The target is an Apea-like HEPN domain-containing protein from Vibrionaceae, and the sequence used here may be one domain of it. The site is a largely helical face with nonpolar side chains in the middle and charged residues and loops around the edges. A 63-residue minibinder meets it mainly through its second and third helices. All structures and binding effects described here are computational predictions, not measurements.

Target sequence: MPELKPLDGISSKSNLIYWGRVLSNIENEIETSKEYEMNLDEALCYPLWLLAASEYVFSLIRRKIGIIFDKGQSLDYPYGKLVKESQCLLSTVAHEYVKEFEIIRNTIIHKGFPNAFSTTMKKIKDNEEESYEEIQHSMKTPSFYLRARKMIEAIKYEIG

Starting binder: MTEEELDKLFDEAYKEFKSPIQRRALRLMQKVFRAYVRIYGSPETDDMIRDMFRAVVKILKEA

Predicted starting complex, target first:
Amino acid sequence: MPELKPLDGISSKSNLIYWGRVLSNIENEIETSKEYEMNLDEALCYPLWLLAASEYVFSLIRRKIGIIFDKGQSLDYPYGKLVKESQCLLSTVAHEYVKEFEIIRNTIIHKGFPNAFSTTMKKIKDNEEESYEEIQHSMKTPSFYLRARKMIEAIKYEIG
Amino acid sequence: MTEEELDKLFDEAYKEFKSPIQRRALRLMQKVFRAYVRIYGSPETDDMIRDMFRAVVKILKEA
Repeated sequence: MPELKPLDGISSKSNLIYWGRVLSNIENEIETSKEYEMNLDEALCYPLWLLAASEYVFSLIRRKIGIIFDKGQSLDYPYGKLVKESQCLLSTVAHEYVKEFEIIRNTIIHKGFPNAFSTTMKKIKDNEEESYEEIQHSMKTPSFYLRARKMIEAIKYEIG
Repeated sequence: MTEEELDKLFDEAYKEFKSPIQRRALRLMQKVFRAYVRIYGSPETDDMIRDMFRAVVKILKEA
């Protein structure tokens, strides 16, 4: 797992602002794209959006923890720790969404685009190859994009 | 890696890939990578960016 360390002087607020801006820009590109160009873009644009979406979700968590507990330490937290610490901030359903975003992020970062979705999801689903192929296919679809958007809205609403 | 070094990397890709679909993918990737460079300017970030860039360039060449 690549370990990311924030630059000195970057705040959790700046982290959230940067990822929020990136996410909004990619959403605009997807929503304004002509339909006949979407086939190739699904292989490229949705993985990029999913990566940005995962980073945005974790930036929300880093910011919330930083406000409540320890602003500086939340920027240094590994993503697994952010998932664990977010459990008390979220409903069970929203916390499961955060876990899904951790899986998505780890897949993209560890395995690269676009093949990352196929290998890591199989390992996470433990002994179910059907589940692996279903997840891989789902991640490349407009319906998964729309579902992930709703997942972000739920997390954002609960974190405040 | 600096944002200037990142932009030079992408400038070379824009010279090679001209189609609207290819350039859109490069624009989106560049936005994501800028956020990583602005927030996480470590050697691990640089390695991650270079690995992802290579993977996307490979996809663009094969398309």

## Candidate 1

With the binder swaps Y to E at position 40 and A to W at position 55, the predicted grip is far looser than the starting design's. The binder's loop residue Y40 lies against the target's L4, K5 and P6. Glutamate gives up that packing and, despite a hydrogen bond to the target's Y79, sits near the like charge of the target's E55. The new tryptophan only grazes the target's G112. The pose shifts, and the binder's I39 loses its backbone hydrogen bond to the target's L7. Lost packing and repulsion are plausible causes, though the swaps are not separated.

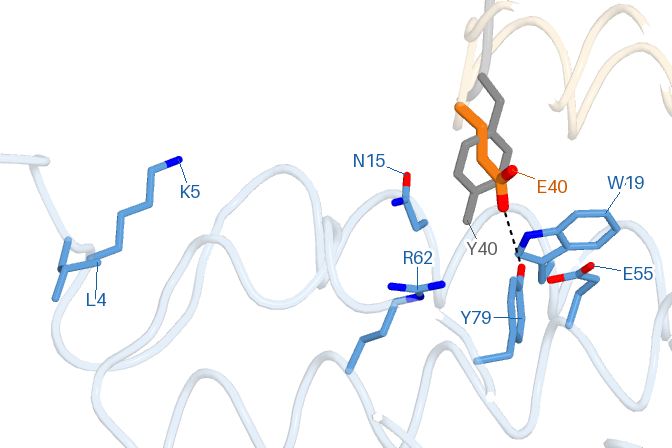
Y to E at position 40 near the target's L4, K5, E55 and Y79, with the old side chain gray, the new one orange and target residues blue. Dashes in these pictures mark polar contacts in a single prediction; the text goes by what most predictions agree on, which may be fewer bonds.

## Candidate 2

Swapping I to L at position 21 and E to N at position 44 leaves the predicted interaction essentially alone. On helix 2, residue 21 trades the target's E37 and L40 for E35 and M38, apparently one edge contact for another. Residue 44 hardly reaches the target in either form. The starting design remains the best so far.

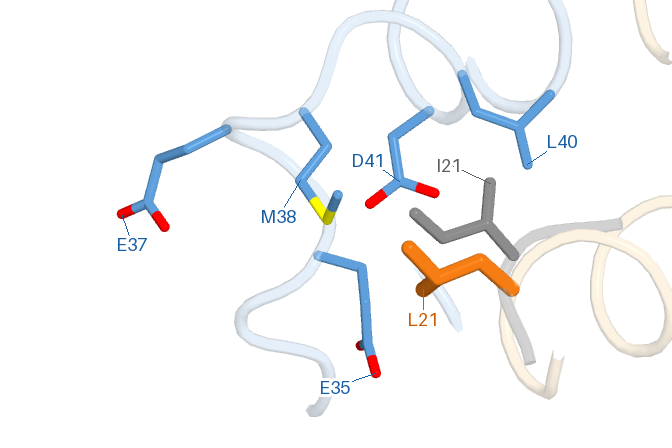
I to L at position 21, beside the target's E35, E37, M38 and L40.

## Candidate 3

R to E at position 38 and M to A at position 52 leave the modelled hold looser. Residue 38 still rests on the target's Y18, though with its charge reversed. On helix 3, methionine spans the target's L51 and F113, while alanine reaches only F113, and the binder's V56 loses that ring too. Thinner nonpolar packing could explain the drop, but so might the charge change.

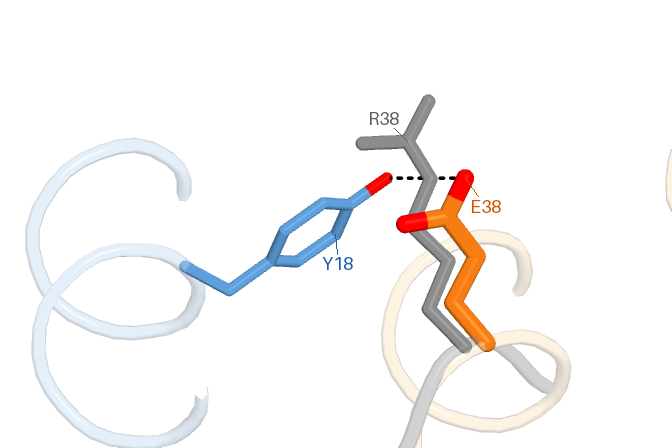
R to E at position 38, next to the target's Y18.

## Candidate 4

With R to L at position 38 and Y to I at position 40, the binder is predicted to bind about as strongly as the best design so far. Leucine keeps the contact with the target's Y18, suggesting that a positive charge is not essential there. Isoleucine lets go of the target's L4, K5 and P6, so losing that packing need not be costly when the replacement is uncharged.

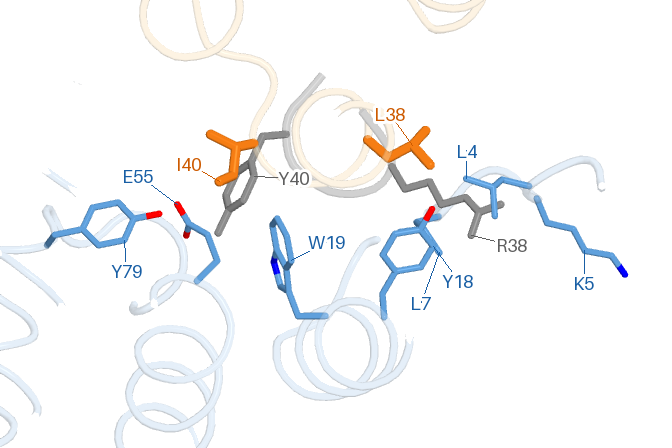
Y to I at position 40 and R to L at position 38, with the target's L4, K5, Y18, W19 and E55.

## Candidate 5

For I to F at position 39 and A to D at position 63, the computed verdict is little change. Phenylalanine keeps the backbone hydrogen bond to the target's L7 and the packing on N15 and Y18, while exchanging W19 for I10 and S14. That looks like an even trade. The binder's last residue, 63, merely brushes the target's L40 before and after.

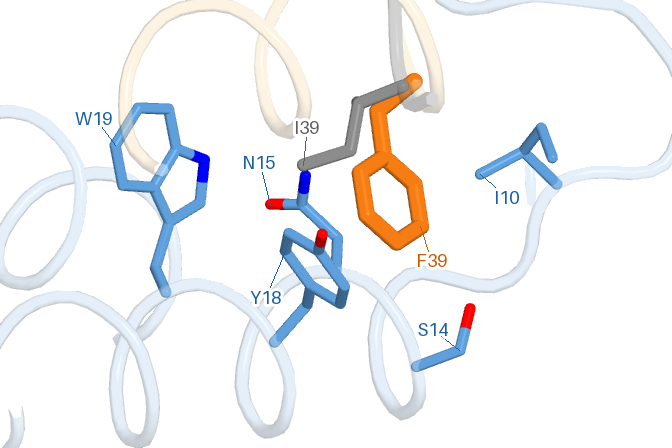
I to F at position 39, among the target's I10, S14, N15, Y18 and W19.

## Candidate 6

Y to I at position 40 and G to W at position 41 make the binder bind worse in the prediction. Isoleucine again gives up the tyrosine's packing, and tryptophan finds no stable partner to pay for its bulk. Since I40 was tolerated in candidate 4, suspicion falls on position 41, where glycine may allow a loop conformation that larger residues resist.

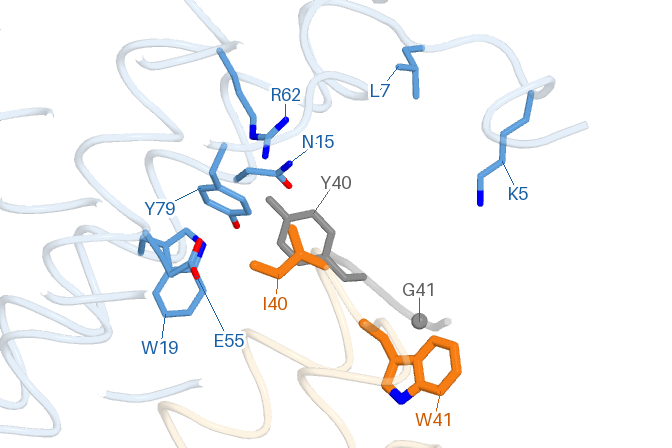
Y to I at position 40 and G to W at position 41, near the target's K5, L7, W19 and E55.

## Candidate 7

Once A to G at position 25 and Y to F at position 36 are made, the binder is expected to grip more loosely. Without its hydroxyl, residue 36 cannot hydrogen bond to the target's E55; the ring also leaves W19 and L51, keeping L4 and picking up I109. Glycine loses the alanine's packing on the target's L44 and tends to destabilize a helix. Either swap could be responsible.

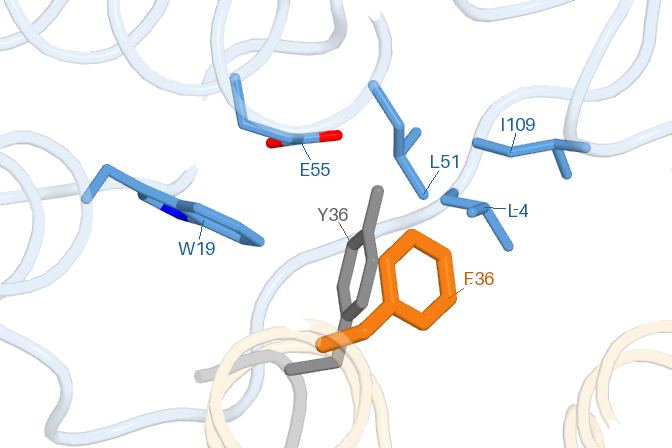
Y to F at position 36, with the target's L4, W19, L51, E55 and I109.

## Candidate 8

R to G at position 38 and A to L at position 63 weaken the predicted interaction. Leucine gains packing on the target's L40, but glycine has no side chain to lay against the target's Y18. That loss, perhaps with fraying near the end of helix 2, is the likelier explanation.

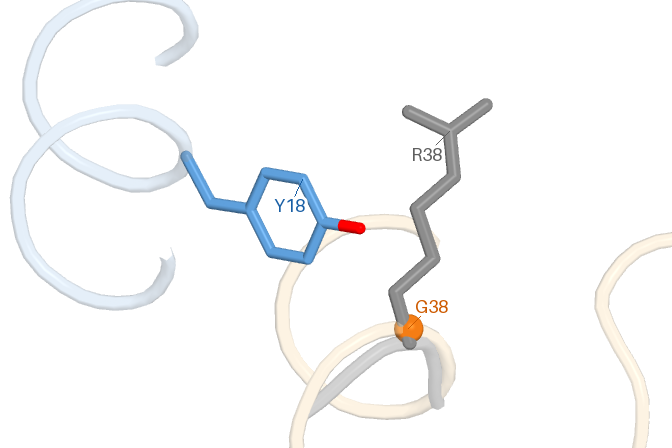
R to G at position 38, beside the target's Y18.

## Candidate 9

G to M at position 41 and M to L at position 48 loosen the computed hold. The new M41 packs on the target's L7, while L48 of the binder keeps the target's I109 but no longer reaches L4. The contacts alone do not settle the cause, although this is another weaker design that lacks the loop glycine.

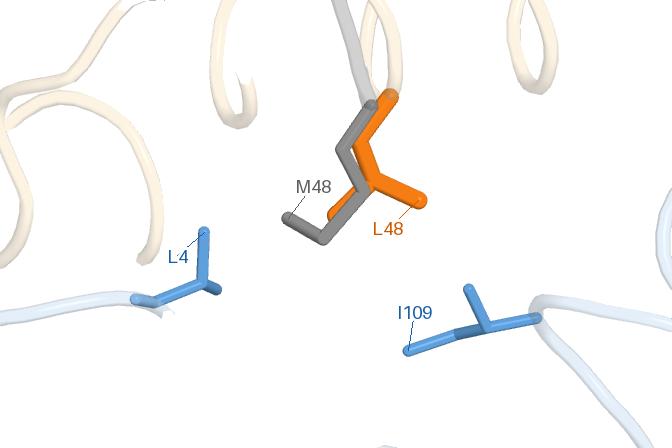
M to L at position 48, with the target's L4 and I109.

## Candidate 10

Carrying R to M at position 38 and M to L at position 48, the binder is predicted to bind about as strongly as the best design so far. Methionine covers the target's Y18, as arginine does. Leucine again loses the target's L4, here without apparent cost, which points to the glycine swap as the trouble in candidate 9.

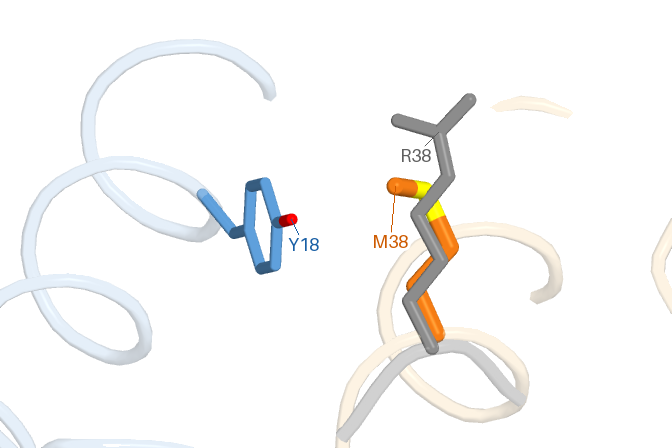
R to M at position 38, against the target's Y18.

## Candidate 11

P to N at position 20 and I to N at position 21 are predicted to be strongly detrimental. No reliable bound arrangement emerges, so the new contacts are unknown. Beforehand, the binder's P20 has no lasting contact, while I21 rests on the target's E37 and L40. A polar asparagine may suit that leucine poorly, or the pair may unsettle the start of helix 2.

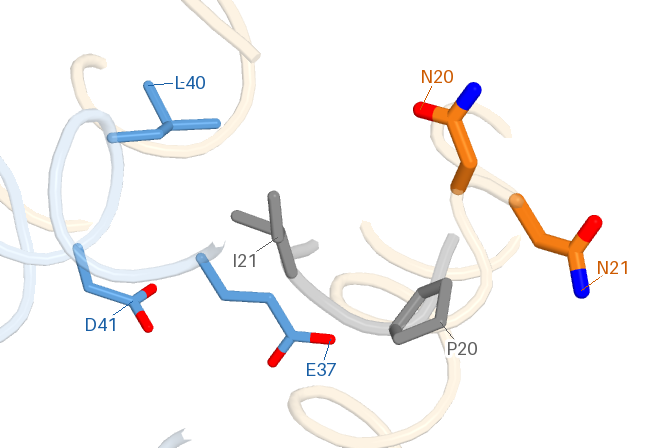
I to N at position 21 and P to N at position 20, laid onto the earlier design's pose near the target's E37, L40 and D41.

## Candidate 12

A to M at position 55 and A to S at position 63 make no real difference to predicted binding. Methionine extends from helix 3 to the target's G112, where alanine only skims the neighbouring F113. Serine stays marginal beside the target's L40. Simply reaching the glycine's loop seems to earn little, and the starting design still leads.

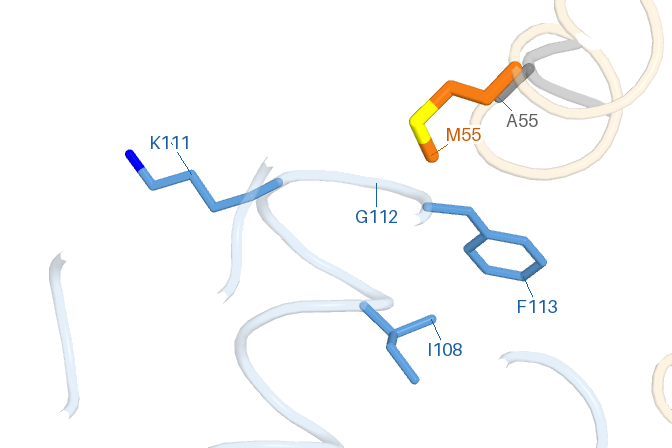
A to M at position 55, near the target's I108, G112 and F113.

## Candidate 13

Once I to A at position 21 and K to W at position 31 are made, the binder is predicted to grip more tightly than the best design so far. Lysine packs only on the target's N25, whereas the broad indole also covers I26 and E29. Alanine retains the target's E37 and L40 despite its size, and the binder's L28 gains the target's L48. The wider coverage at position 31 is an attractive explanation, though it is not tested alone. Both swaps are carried forward.

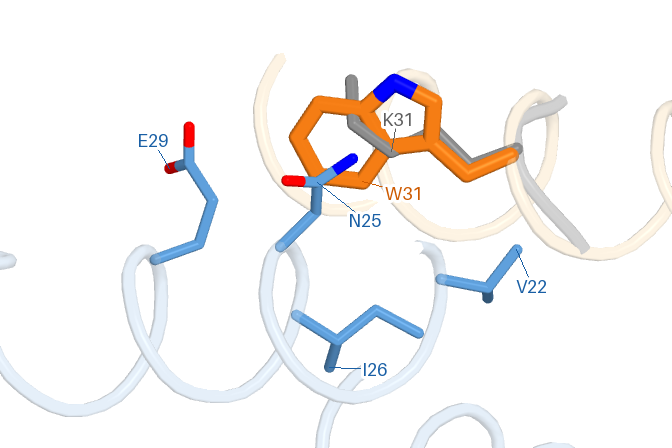
K to W at position 31, along the target's V22, N25, I26 and E29.

## Candidate 14

Q to K at position 22 and A to E at position 55 strengthen the modelled interaction further. Residue 22 stays at the fringe of the target's L40. The binder's E55 packs on the target's G112 and F113 and hydrogen bonds to the F113 backbone, where alanine had no persistent contact. A loop's exposed backbone can welcome a polar partner, something methionine could not offer in candidate 12. The lysine may contribute too, and both swaps are kept.

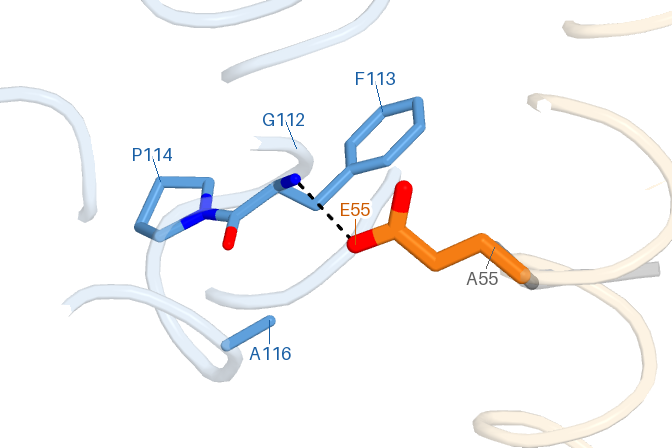
A to E at position 55, beside the target's G112, F113 and P114.

## Candidate 15

V to I at position 32 and V to I at position 37 leave the predicted hold as it was. The extra carbon at 32 extends its packing from the target's W19 to I26, L48 and A52, while residue 37 loses a faint touch on the target's L7. Meanwhile the binder's P20 and A21 lose the target's E35 and E37, possibly offsetting the gain. Neither swap is kept.

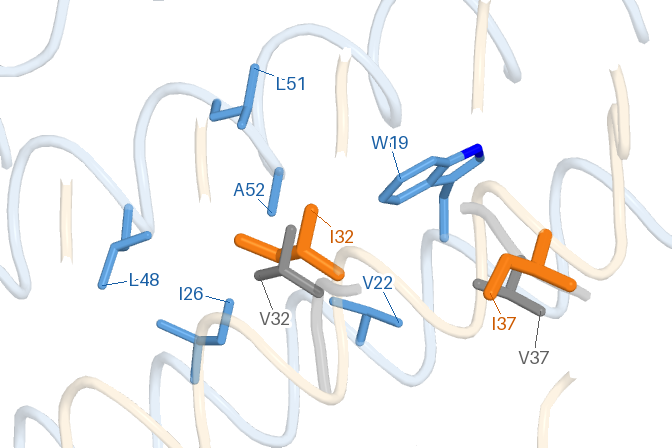
V to I at positions 32 and 37, with the target's W19, I26, L48 and A52.

## Candidate 16

With R to K at position 24 and V to I at position 32, computed binding matches the best design so far. Lysine preserves the salt bridge to the target's D41 and the hydrogen bond to S33, but loses the one to the E29 backbone. Isoleucine makes the same wider contacts as before, again without a net gain.

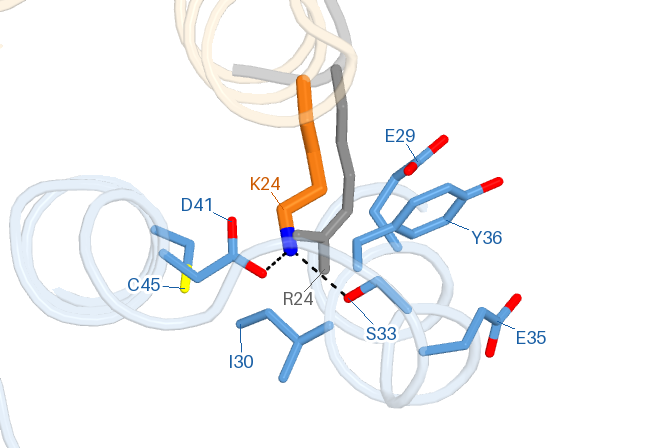
R to K at position 24, among the target's E29, S33 and D41.

## Candidate 17

P to N at position 20 and I to F at position 59 prove inconsequential in the prediction. Asparagine rests on the target's E35 just as proline does, which shifts suspicion for candidate 11 toward N21 or the combination. Phenylalanine keeps the target's L44 and trades F113 for L40 and A43, while the binder's E55 loses its packing on the target's G112 and F113. Contacts seem to be redistributed more than added.

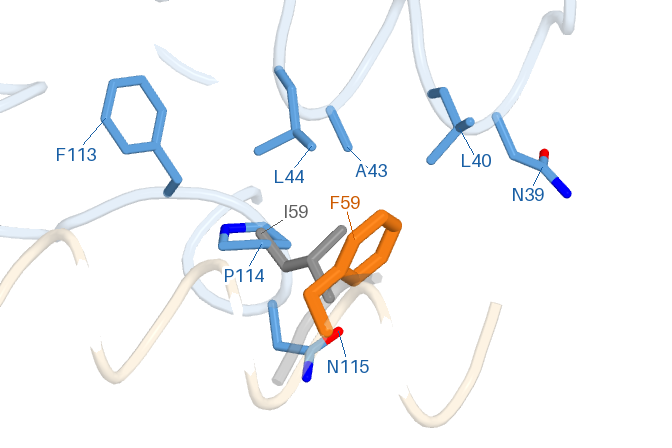
I to F at position 59, near the target's L40, A43, L44 and F113.

## Candidate 18

R to E at position 24 and L to Y at position 60 leave the binder expected to bind much as before. Glutamate keeps the hydrogen bond to the target's S33, but forfeits the D41 salt bridge and approaches the like-charged E29. Tyrosine leaves the target's L44 and hydrogen bonds to D41. That might compensate, or the salt bridge may be worth little; the contacts do not explain such mildness.

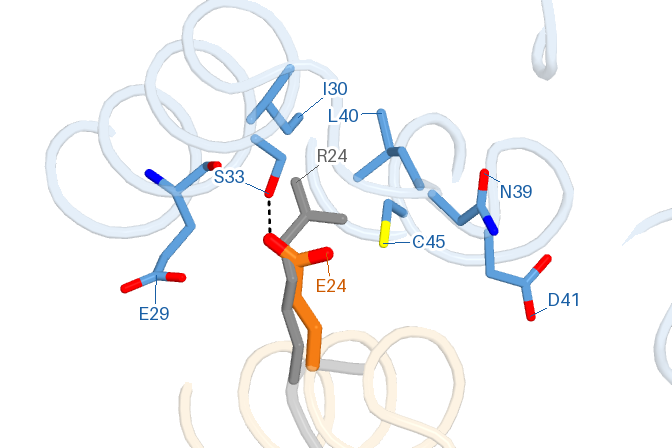
R to E at position 24, with the target's E29, S33 and D41.

## Candidate 19

Once V to I at position 32 and A to L at position 63 are made, the predicted grip is tighter than that of the best design so far. Isoleucine now reaches the target's L51 as well as W19, I26, L48 and A52. Leucine adds the target's N39 to the existing L40 contact. The binder's Y40 and G41 also gain hydrogen bonds to the backbones of the target's L75 and K5, respectively, although its Y36 loses some packing. Each swap has appeared earlier without a net gain, so the benefit may depend on the pairing. Both are kept.

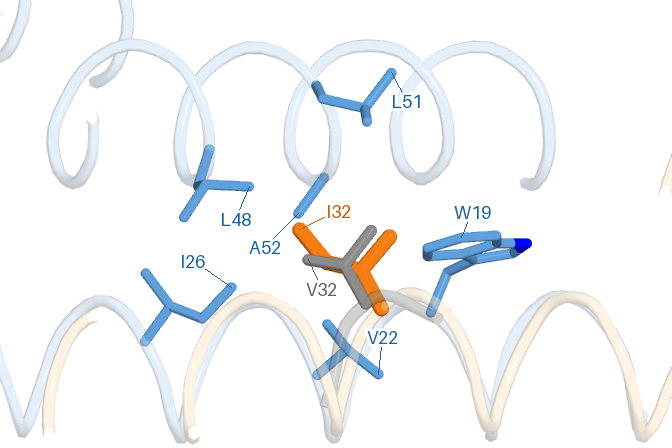
V to I at position 32, among the target's W19, I26, L48, L51 and A52.

## What the target asks of a binder

Candidate 19 is the best design overall, with a confidently modelled interface and far better predicted binding than the start. It carries A21, K22, W31, I32, E55 and L63.

Final binder: MTEEELDKLFDEAYKEFKSPAKRRALRLMQWIFRAYVRIYGSPETDDMIRDMFREVVKILKEL

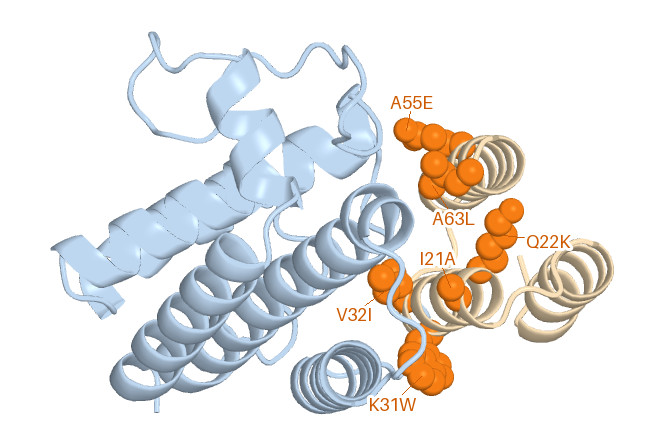
The final complex, with the target pale blue, the binder pale orange and side chains that differ from the start as orange spheres.

The predictions favor a nonpolar core on helix 2, with the binder's L28, M29 and I32 covering the target's W19, I26, L48 and L51, and a broad aromatic at position 31 along the target's V22 to E29. From helix 3, the binder's M52, V56 and I59 supply nonpolar side chains for the target's L44, L51 and F113, with leucine at 63 resting on the target's L40.

Around that core, they favor tyrosine at binder position 36 to bond with the target's E55, glutamate at 55 for the target's F113 backbone, and a bulky nonpolar residue at 39 whose backbone pairs with the target's L7. Position 38 accepts arginine, leucine or methionine against the target's Y18, position 21 accepts alanine, leucine or isoleucine, and position 24 is more tolerant than its salt bridge suggests.

The predictions argue against glutamate at binder position 38 or 40, bulk in place of G41, glycine at 25 or 38, alanine at 52, removing the hydroxyl of Y36, and paired asparagines at 20 and 21. Because every candidate changes two residues, these preferences remain inferences about individual positions.